# A nanobody interface with an I42 family protease inhibitor

Target, a protease inhibitor I42 family protein from Enterobacterales: MAIVKMMMSGLLMVIATSAGASEKVKNIEAKQGQEVSFSVESNPSTGYEWMIKSLPDELIFVSSYYEQSSECKKRSVGCSGKETFNFIAQKSGKGELKLIHGRVFDESSWEETTVKIDIR

Starting binder, a nanobody (VHH): ELQLVESGGGLVQAGGSLTVSCAASGRTSGITAMGWSRQAPGKERELVAGIESDGTTKYADTVKGRFTISRDNAKNTLYLQMNSLKPEDTAMYYCAALAYSRGGGRFLYWGQGTQVTVSG

Predicted structure:
Amino acid sequence: MAIVKMMMSGLLMVIATSAGASEKVKNIEAKQGQEVSFSVESNPSTGYEWMIKSLPDELIFVSSYYEQSSECKKRSVGCSGKETFNFIAQKSGKGELKLIHGRVFDESSWEETTVKIDIR
Amino acid sequence: ELQLVESGGGLVQAGGSLTVSCAASGRTSGITAMGWSRQAPGKERELVAGIESDGTTKYADTVKGRFTISRDNAKNTLYLQMNSLKPEDTAMYYCAALAYSRGGGRFLYWGQGTQVTVSG
């Protein structure tokens, strides 16, 4: 009987799924003068918004915008998209960018995300 | 940059009334919501009342019927009228604003707070 190659992919897929769902953005590394961008899952039809709680001196905020997923556009059903944040790394140093995801008038809904930055 | 300065805090007897104010200055045109949060010693900050630019208000259950939020758009001033004050209302009261920056980002701004102490 031929060797049955048991792939660990099922276990790795489970680990990757659980590890990636809530921790997409943890760290930003960049050089002074570079543009810095990242995206977060966003579904504004739920009343949840992304808010900047604190912006470290190492970053200049440029823009943020929401885009529906292409799957959402085809189905026209309440579904998620992404919000993309764009910055410029203005000076070297280490700092923290703090974001809140939640409903503006419901502080119990607020989930804080801290993104560590390291600008060289 | 948007700046928020609270005033009107003080010592008041239980059952009494007090109005706190928050003057907004600088880049005020982007404000979409303002509110009051409070923090008692050893406790987490909690939203007390909020008001959107369209005049929609929201209150924490613990203050409904006793507190009234209002805003004078011409003066860029936020008010919190507090009636039937209780010792548990003793806290530092912080003014907050949610404002768009250029580029569409939503930023949270906080004042330095004004102390309200209710003796009973």
């Amino acid at each position: 009987m031929a060797i049955v190659k048991m792939m660990m992919s099922g276990l790795l897929m489970v680990i990757a799924t659980s590890a990636g769902a809530s921790e997409k953005v943890k760290n930003i590394e960049a050089k002074q003068g570079q543009e810095v961008s990242f995206s977060v899952e966003s579904n504004p039809s739920t009343g949840y918004e992304w808010m900047i709680k604190s912006l470290p001196d190492e970053l200049i905020f440029v823009s943020s915008y929401y885009e529906q997923s292409s799957e959402c556009k085809k189905r026209s059903v309440g579904c998620s998209g992404k919000e993309t944040f764009n910055f410029i790394a203005q000076k070297s140093g280490k700092g923290e960018l703090k974001l809140i995801h939640g409903r503006v008038f419901d502080e119990s809904s607020w989930e804080e995300t801290t993104v560590k930055i390291d600008i060289r | 940059e948007l700046q928020l300065v609270e005033s009107g805090g003080g010592l008041v007897q239980a059952g009494g009334s007090l109005t706190v104010s928050c003057a907004a200055s600088g880049r005020t045109s982007g404000i979409t919501a303002m509110g009051w949060s409070r923090q008692a010693p050893g406790k987490e900050r909690e939203l007390v009342a909020g008001i959107e630019s369209d005049g929609t208000t929201k209150y924490a259950d613990t203050v409904k019927g006793r507190f009234t939020i209002s805003r004078d758009n011409a003066k860029n001033t936020l008010y919190l009228q507090m009636n039937s004050l209780k010792p548990e209302d003793t806290a530092m009261y912080y003014c907050a604003a949610l404002a768009y920056s250029r580029g569409g980002g939503r930023f949270l701004y906080w004042g330095q707070g004004t102390q309200v102490t209710v003796s009973g």

## The site

Numbering runs sequentially along each chain and follows no antibody scheme. Target residues are labelled as such, and all others belong to the binder.

The starting CDR3 lies against the target's strands, with backbone hydrogen bonds from G103 to target S64 and from R106 and L108 to target I52. R106 forms salt bridges with target E49 and E83, while L98, F107 and L108 rest on hydrophobic side chains. A target loop presents its F105 to binder residues A33, L47, E52 and K58.

All structures and binding effects here are computed, not measured. Each trial mutates the best design so far, and its mutations are carried forward only where stated.

## CDR3 and the target strands

Trial 1 introduces R102L and G103L, which, per the calculation, appear to compromise binding. R102 grazes target F61 and V62, whereas L102 has no lasting contact. L103 keeps the backbone bond to target S64 and adds packing against target V62 and S63, but L108 loses target M51. The new hydrophobic contact may come at the expense of fit further along CDR3.

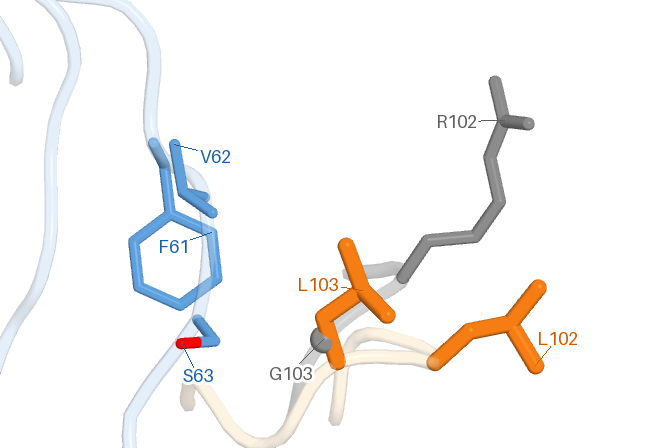
R102L and G103L near target F61, V62 and S63, with old side chains gray, new ones orange and target residues blue. Only one of the repeated predictions is pictured each time, with dashes for its possible hydrogen bonds; the description keeps to bonds found in a majority of the models.

In trial 2, the S101N and L108V variant is predicted to lose much of its affinity. Beforehand, S101 only brushes target F61, while L108 sits against target M51 and W110. The shorter valine may fail to reach that surface, although the variant cannot be placed reliably and neither mutation is tested alone.

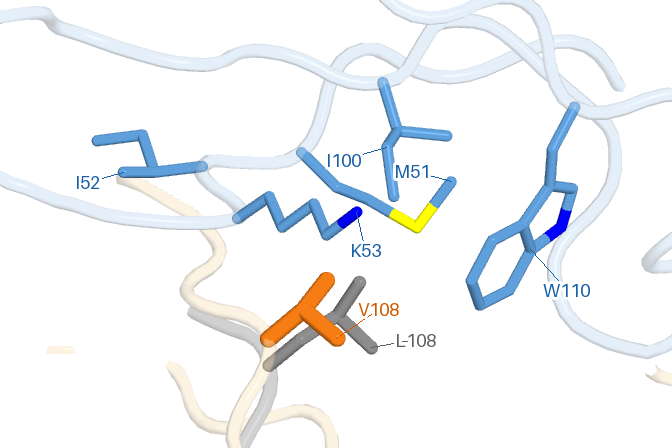
L108V with target M51, I52, K53, I100 and W110.

The trial 3 variant, carrying G104H, R106A and L108V, is seemingly a far weaker binder when modelled with the target. Its position is uncertain, but alanine cannot reproduce the salt bridges of R106. Position 108 is also shortened again, and histidine adds bulk near target S64, so all three could contribute.

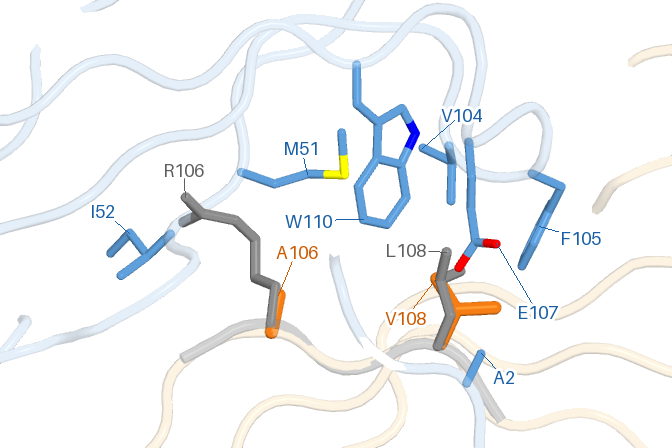
R106A and L108V with target M51, I52, F105 and W110, the old binder superposed on the new pose.

Under G105Q and R106W, in trial 4, predicted binding is much worse. G105 lies just within reach of target F61 and S64, where glutamine may not fit. Tryptophan keeps position 106 large but offers no positive charge to target E49 and E83. No dependable complex emerges to test either explanation.

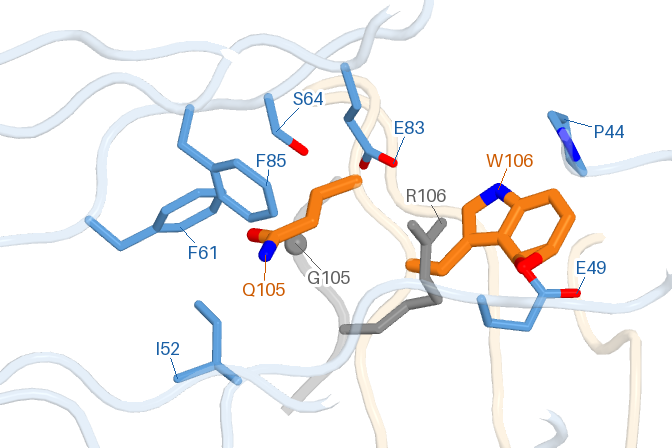
G105Q and R106W with target E49, I52, F61, S64 and E83.

## CDR2 and the target loop

What G50W and G103Y produce in trial 5 is far weaker computed binding. Large rings replace two glycines, one at the edge of target F105 and the other bonded through its backbone to target S64. Crowding or lost backbone freedom is plausible, though the new contacts cannot be assigned.

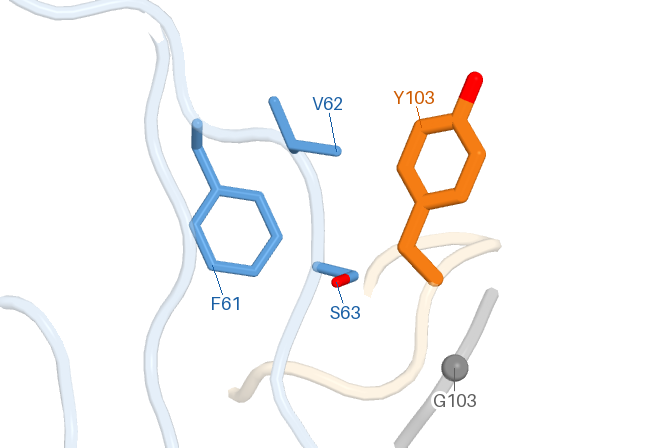
G103Y with target F61, V62 and S63, the old binder overlaid on the new pose.

Trial 6 pairs E52F with G104Q, which in the model appear to compromise binding severely. E52 packs against target F105, and a phenylalanine might in principle stack there, but the variant has no trustworthy placement. The cost could equally come from adding a side chain at position 104, beside target S64.

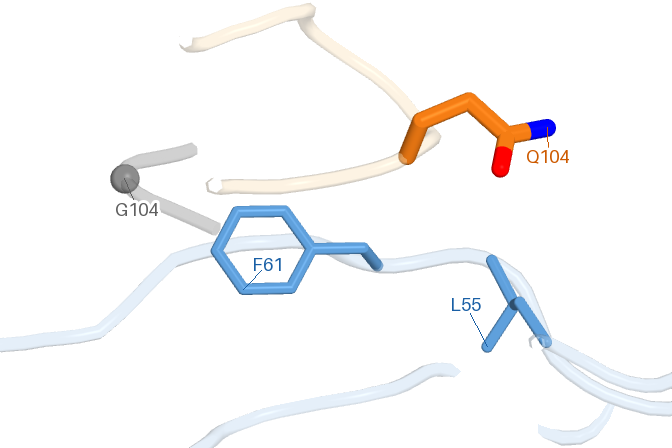
G104Q with target L55 and F61, the old binder superposed on the new pose.

In trial 7, the G50K and R106K variant gains predicted affinity and becomes the best design so far. K50 packs against target F105, which glycine hardly reached, a role that suits the long hydrocarbon stem of lysine. K106 retains the salt bridge to target E49 and the backbone bond to target I52, while giving up target E83 and W50.

Contacts around the target loop also shift. Target F105 leaves E52 and K58 for A96 and L98, and target E107 trades a hydrogen bond with the L47 backbone for a salt bridge with R45. This reseating may underlie the gain, but the two mutations cannot be credited separately.

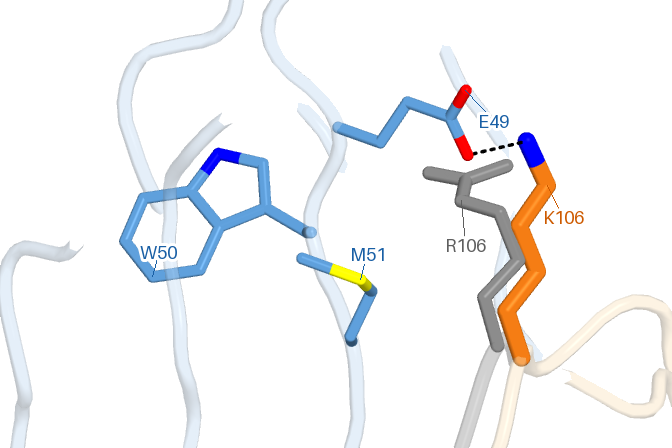
R106K with target E49, W50 and M51, the old binder overlaid on the new pose.

## The hydrophobic face and its margins

The A33V and F107Q variant of trial 8, modelled in complex with the target, is seemingly a much weaker binder. A33 touches target F105, and F107 covers target I52, L55 and F61. Polar glutamine is probably a poor match for that patch, and valine may crowd the target loop, but the variant's contacts are unresolved.

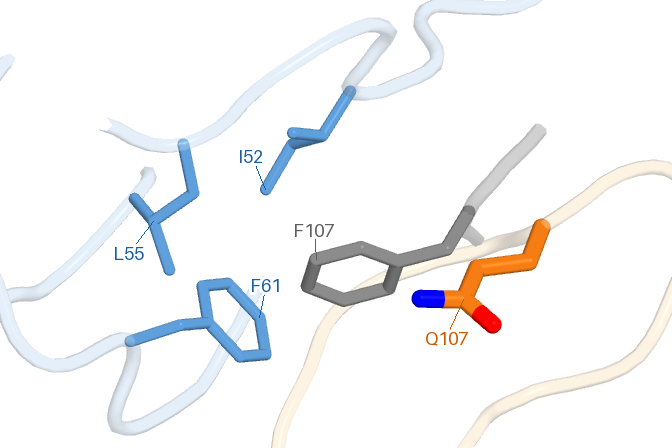
F107Q with target I52, L55 and F61.

Under A96V, A97I and G103L, in trial 9, computed binding is worse. V96 still meets target F105, while I97 loses the marginal contact alanine had there. L103 adds packing on target S63, and G104 gains a hydrogen bond to target S64. However, L98 and L108 lose target F105, and F107 loses target L55. As in trial 1, a leucine at 103 accompanies lost packing elsewhere in CDR3.

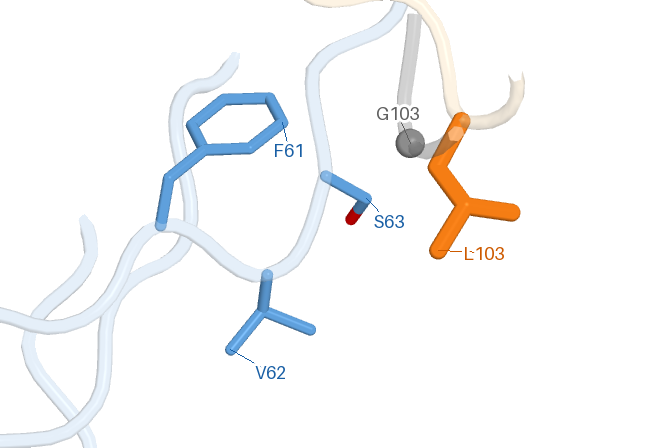
G103L with target F61, V62 and S63.

What L98V, K106Y and L108I produce in trial 10 is much weaker predicted binding. In the best design so far, L98 spans target M51, V104 and F105, and L108 reaches target M51, K53, I100, F105 and W110. Their β-branched replacements may fit less well, and tyrosine cannot form the salt bridge to target E49. The modelled complex is too uncertain to distinguish these effects.

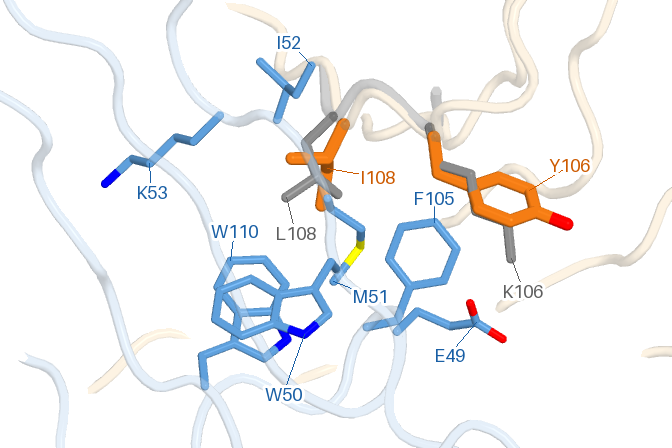
K106Y and L108I with target E49, M51, I52, F105 and W110.

Trial 11 makes T56S and Y100L, which, per the calculation, appear to boost binding, and both are carried forward. Neither position, in CDR2 and CDR3 respectively, holds a persistent contact with the target before or after. The contacts therefore do not explain the gain.

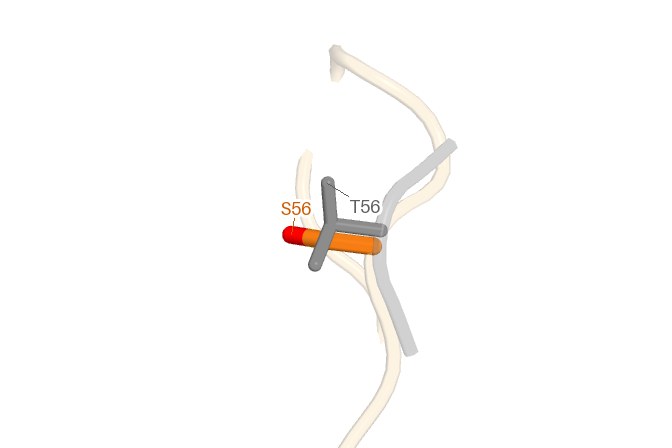
T56S, with no target residue close enough to be drawn.

In trial 12, the G103N, G104E and F107Y variant is expected to lose a great deal of affinity. Both glycines now bond through their backbones to target S64, and side chains could disturb that geometry. Tyrosine also brings a hydroxyl to the nonpolar patch of target I52, L55 and F61. Without a reliable structure, both explanations remain inferences.

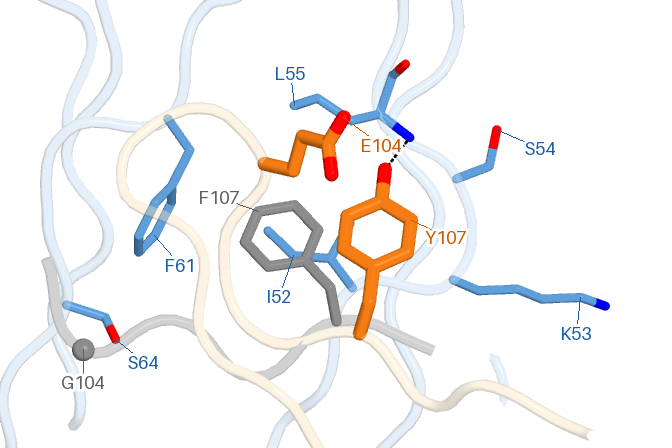
G104E and F107Y with target I52, L55, F61 and S64.

## CDR1 and the CDR3 side chains

Modelled with the target, the G35I and L108I variant of trial 13 is seemingly a far weaker binder. I35 packs against target F105, which G35 only skims, while I108 keeps its backbone bond but loses target I100 and F105. S37 gains a hydrogen bond to target E107, and K106 adds packing on target E49. Meanwhile, A96 loses target F105, and K50 loses the hydrogen bond it had been making to the backbone of target V104. Filling the space at position 35 may displace the target loop.

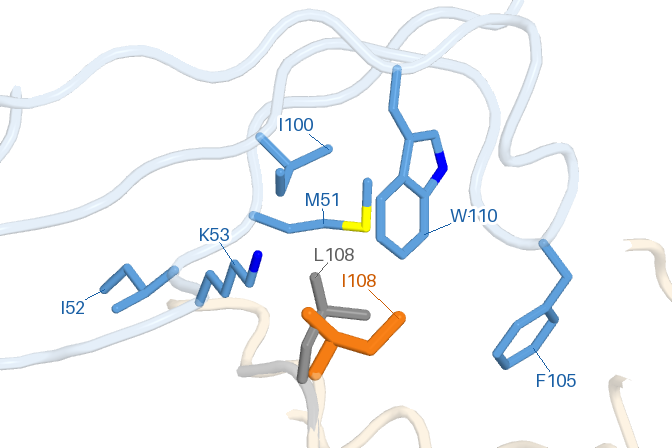
L108I with target M51, K53, I100, F105 and W110.

Under D54S and F107L, in trial 14, predicted binding is worse. Position 54 has no stable target contact as either residue. L107 retains target I52 but no longer reaches target L55 or F61, suggesting that this patch needs the breadth of a ring as well as hydrophobicity.

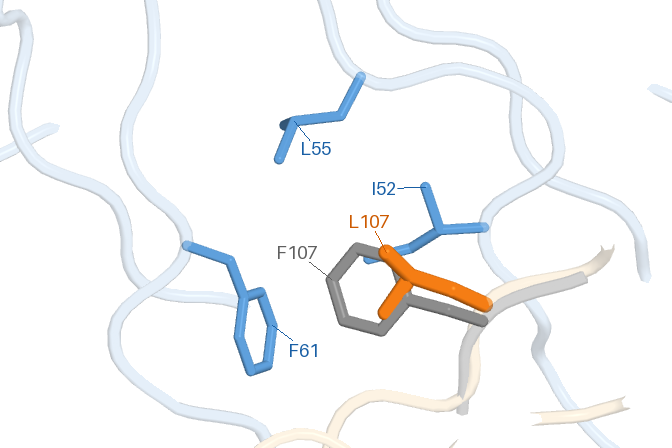
F107L with target I52, L55 and F61.

What A33Y and G35Y produce in trial 15 is far weaker modelled binding. Both tyrosines contact target F105, Y35 also reaches target V104, and K106 adds packing on target E49. Yet A96 and L98 lose target F105, and the K50 hydrogen bond to target V104 again disappears. Large CDR1 side chains seem to compete with the loop's existing partners.

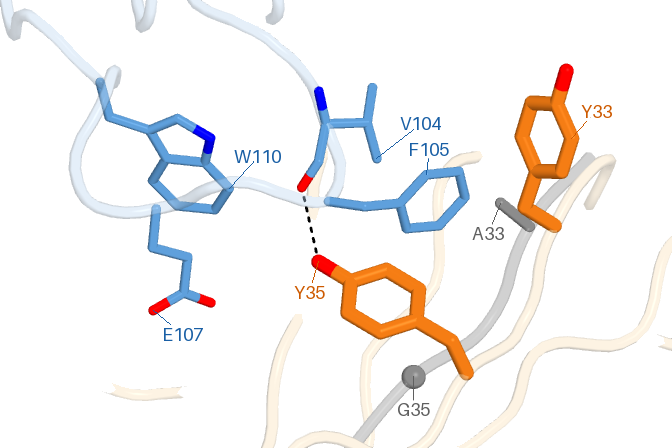
A33Y and G35Y with target V104, F105, E107 and W110.

Trial 16 combines G35R and F107Y, which in the prediction appear to compromise binding heavily. Arginine puts bulk and charge where glycine borders target F105, and tyrosine adds polarity to the ring facing target I52, L55 and F61. Either may be unfavorable, and no credible arrangement of the complex results.

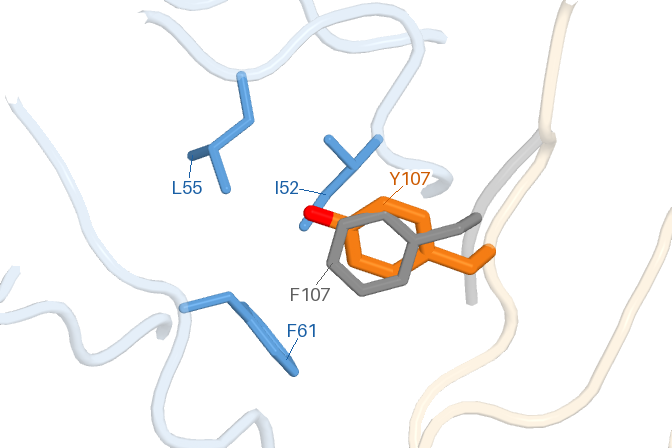
F107Y with target I52, L55 and F61.

## Around target V104 and M51

In trial 17, the T32I, E52Y and A99S variant gains computed affinity and becomes the best design so far. Positions 32 and 99 make no sustained target contact before or after. E52 has none at this stage either, whereas Y52 lightly touches target V104. The ring may help cover that nonpolar residue, but so faint a contact explains little.

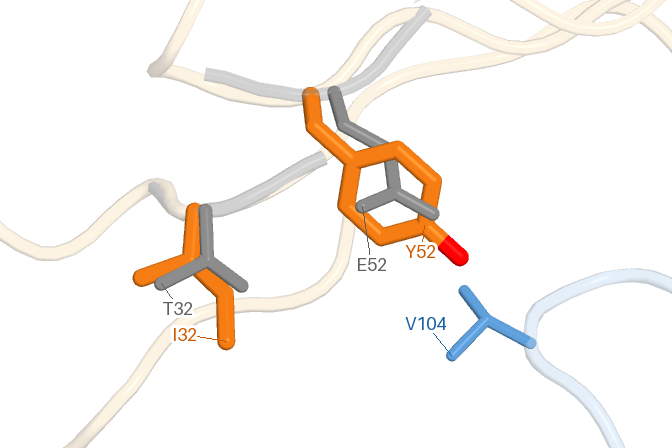
T32I and E52Y with target V104.

The L98G and K106V variant of trial 18, modelled in complex, is seemingly a much weaker binder. Glycine removes the side chain lying against target M51, V104 and F105. Valine lacks the charge and reach with which K106 pairs with target E49 and rests on target M51. Both losses could matter, although the variant cannot be positioned with confidence.

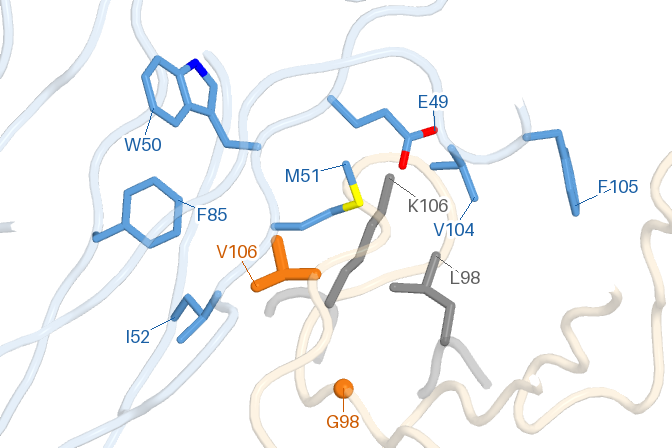
L98G and K106V with target E49, M51, I52, V104 and F105.

## The whole interface

The best design overall comes from trial 17 and is predicted to bind far better than the starting nanobody, with a confidently modelled interface. It carries T32I, G50K, E52Y, T56S, A99S, Y100L and R106K.

Final sequence: ELQLVESGGGLVQAGGSLTVSCAASGRTSGIIAMGWSRQAPGKERELVAKIYSDGSTKYADTVKGRFTISRDNAKNTLYLQMNSLKPEDTAMYYCAALSLSRGGGKFLYWGQGTQVTVSG

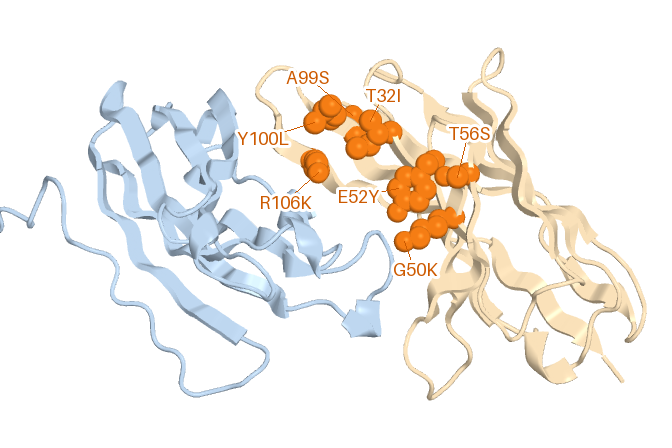
The final complex, with the target pale blue, the binder pale orange and side chains that differ from the start as orange spheres.

Along the target strands, the predictions favor backbone hydrogen bonds from glycines at 103 and 104 to target S64, and from positions 106 and 108 to target I52. Position 106 suits a long, positive side chain facing target E49, and lysine suffices. Position 107 suits phenylalanine, which spans target I52, L55 and F61. Leucines at 98 and 108 link target M51 to the loop bearing target F105.

At that loop, the predictions favor small residues at 33, 35 and 96, with L47 and K50 helping to enclose target F105. K50 also bonds to the backbone of target V104, R45 pairs with target E107, and binder W110 packs against target W110.

They disfavor bulk at 33 and 35, side chains at 103 through 105, loss of charge at 106, a smaller or more polar residue at 107, and shorter or β-branched residues at 98 and 108. Because every trial combines mutations, these preferences are inferred from the combinations. Across them, new packing tends not to improve predicted binding when the hydrophobic residues of CDR3 lose their established contacts in exchange.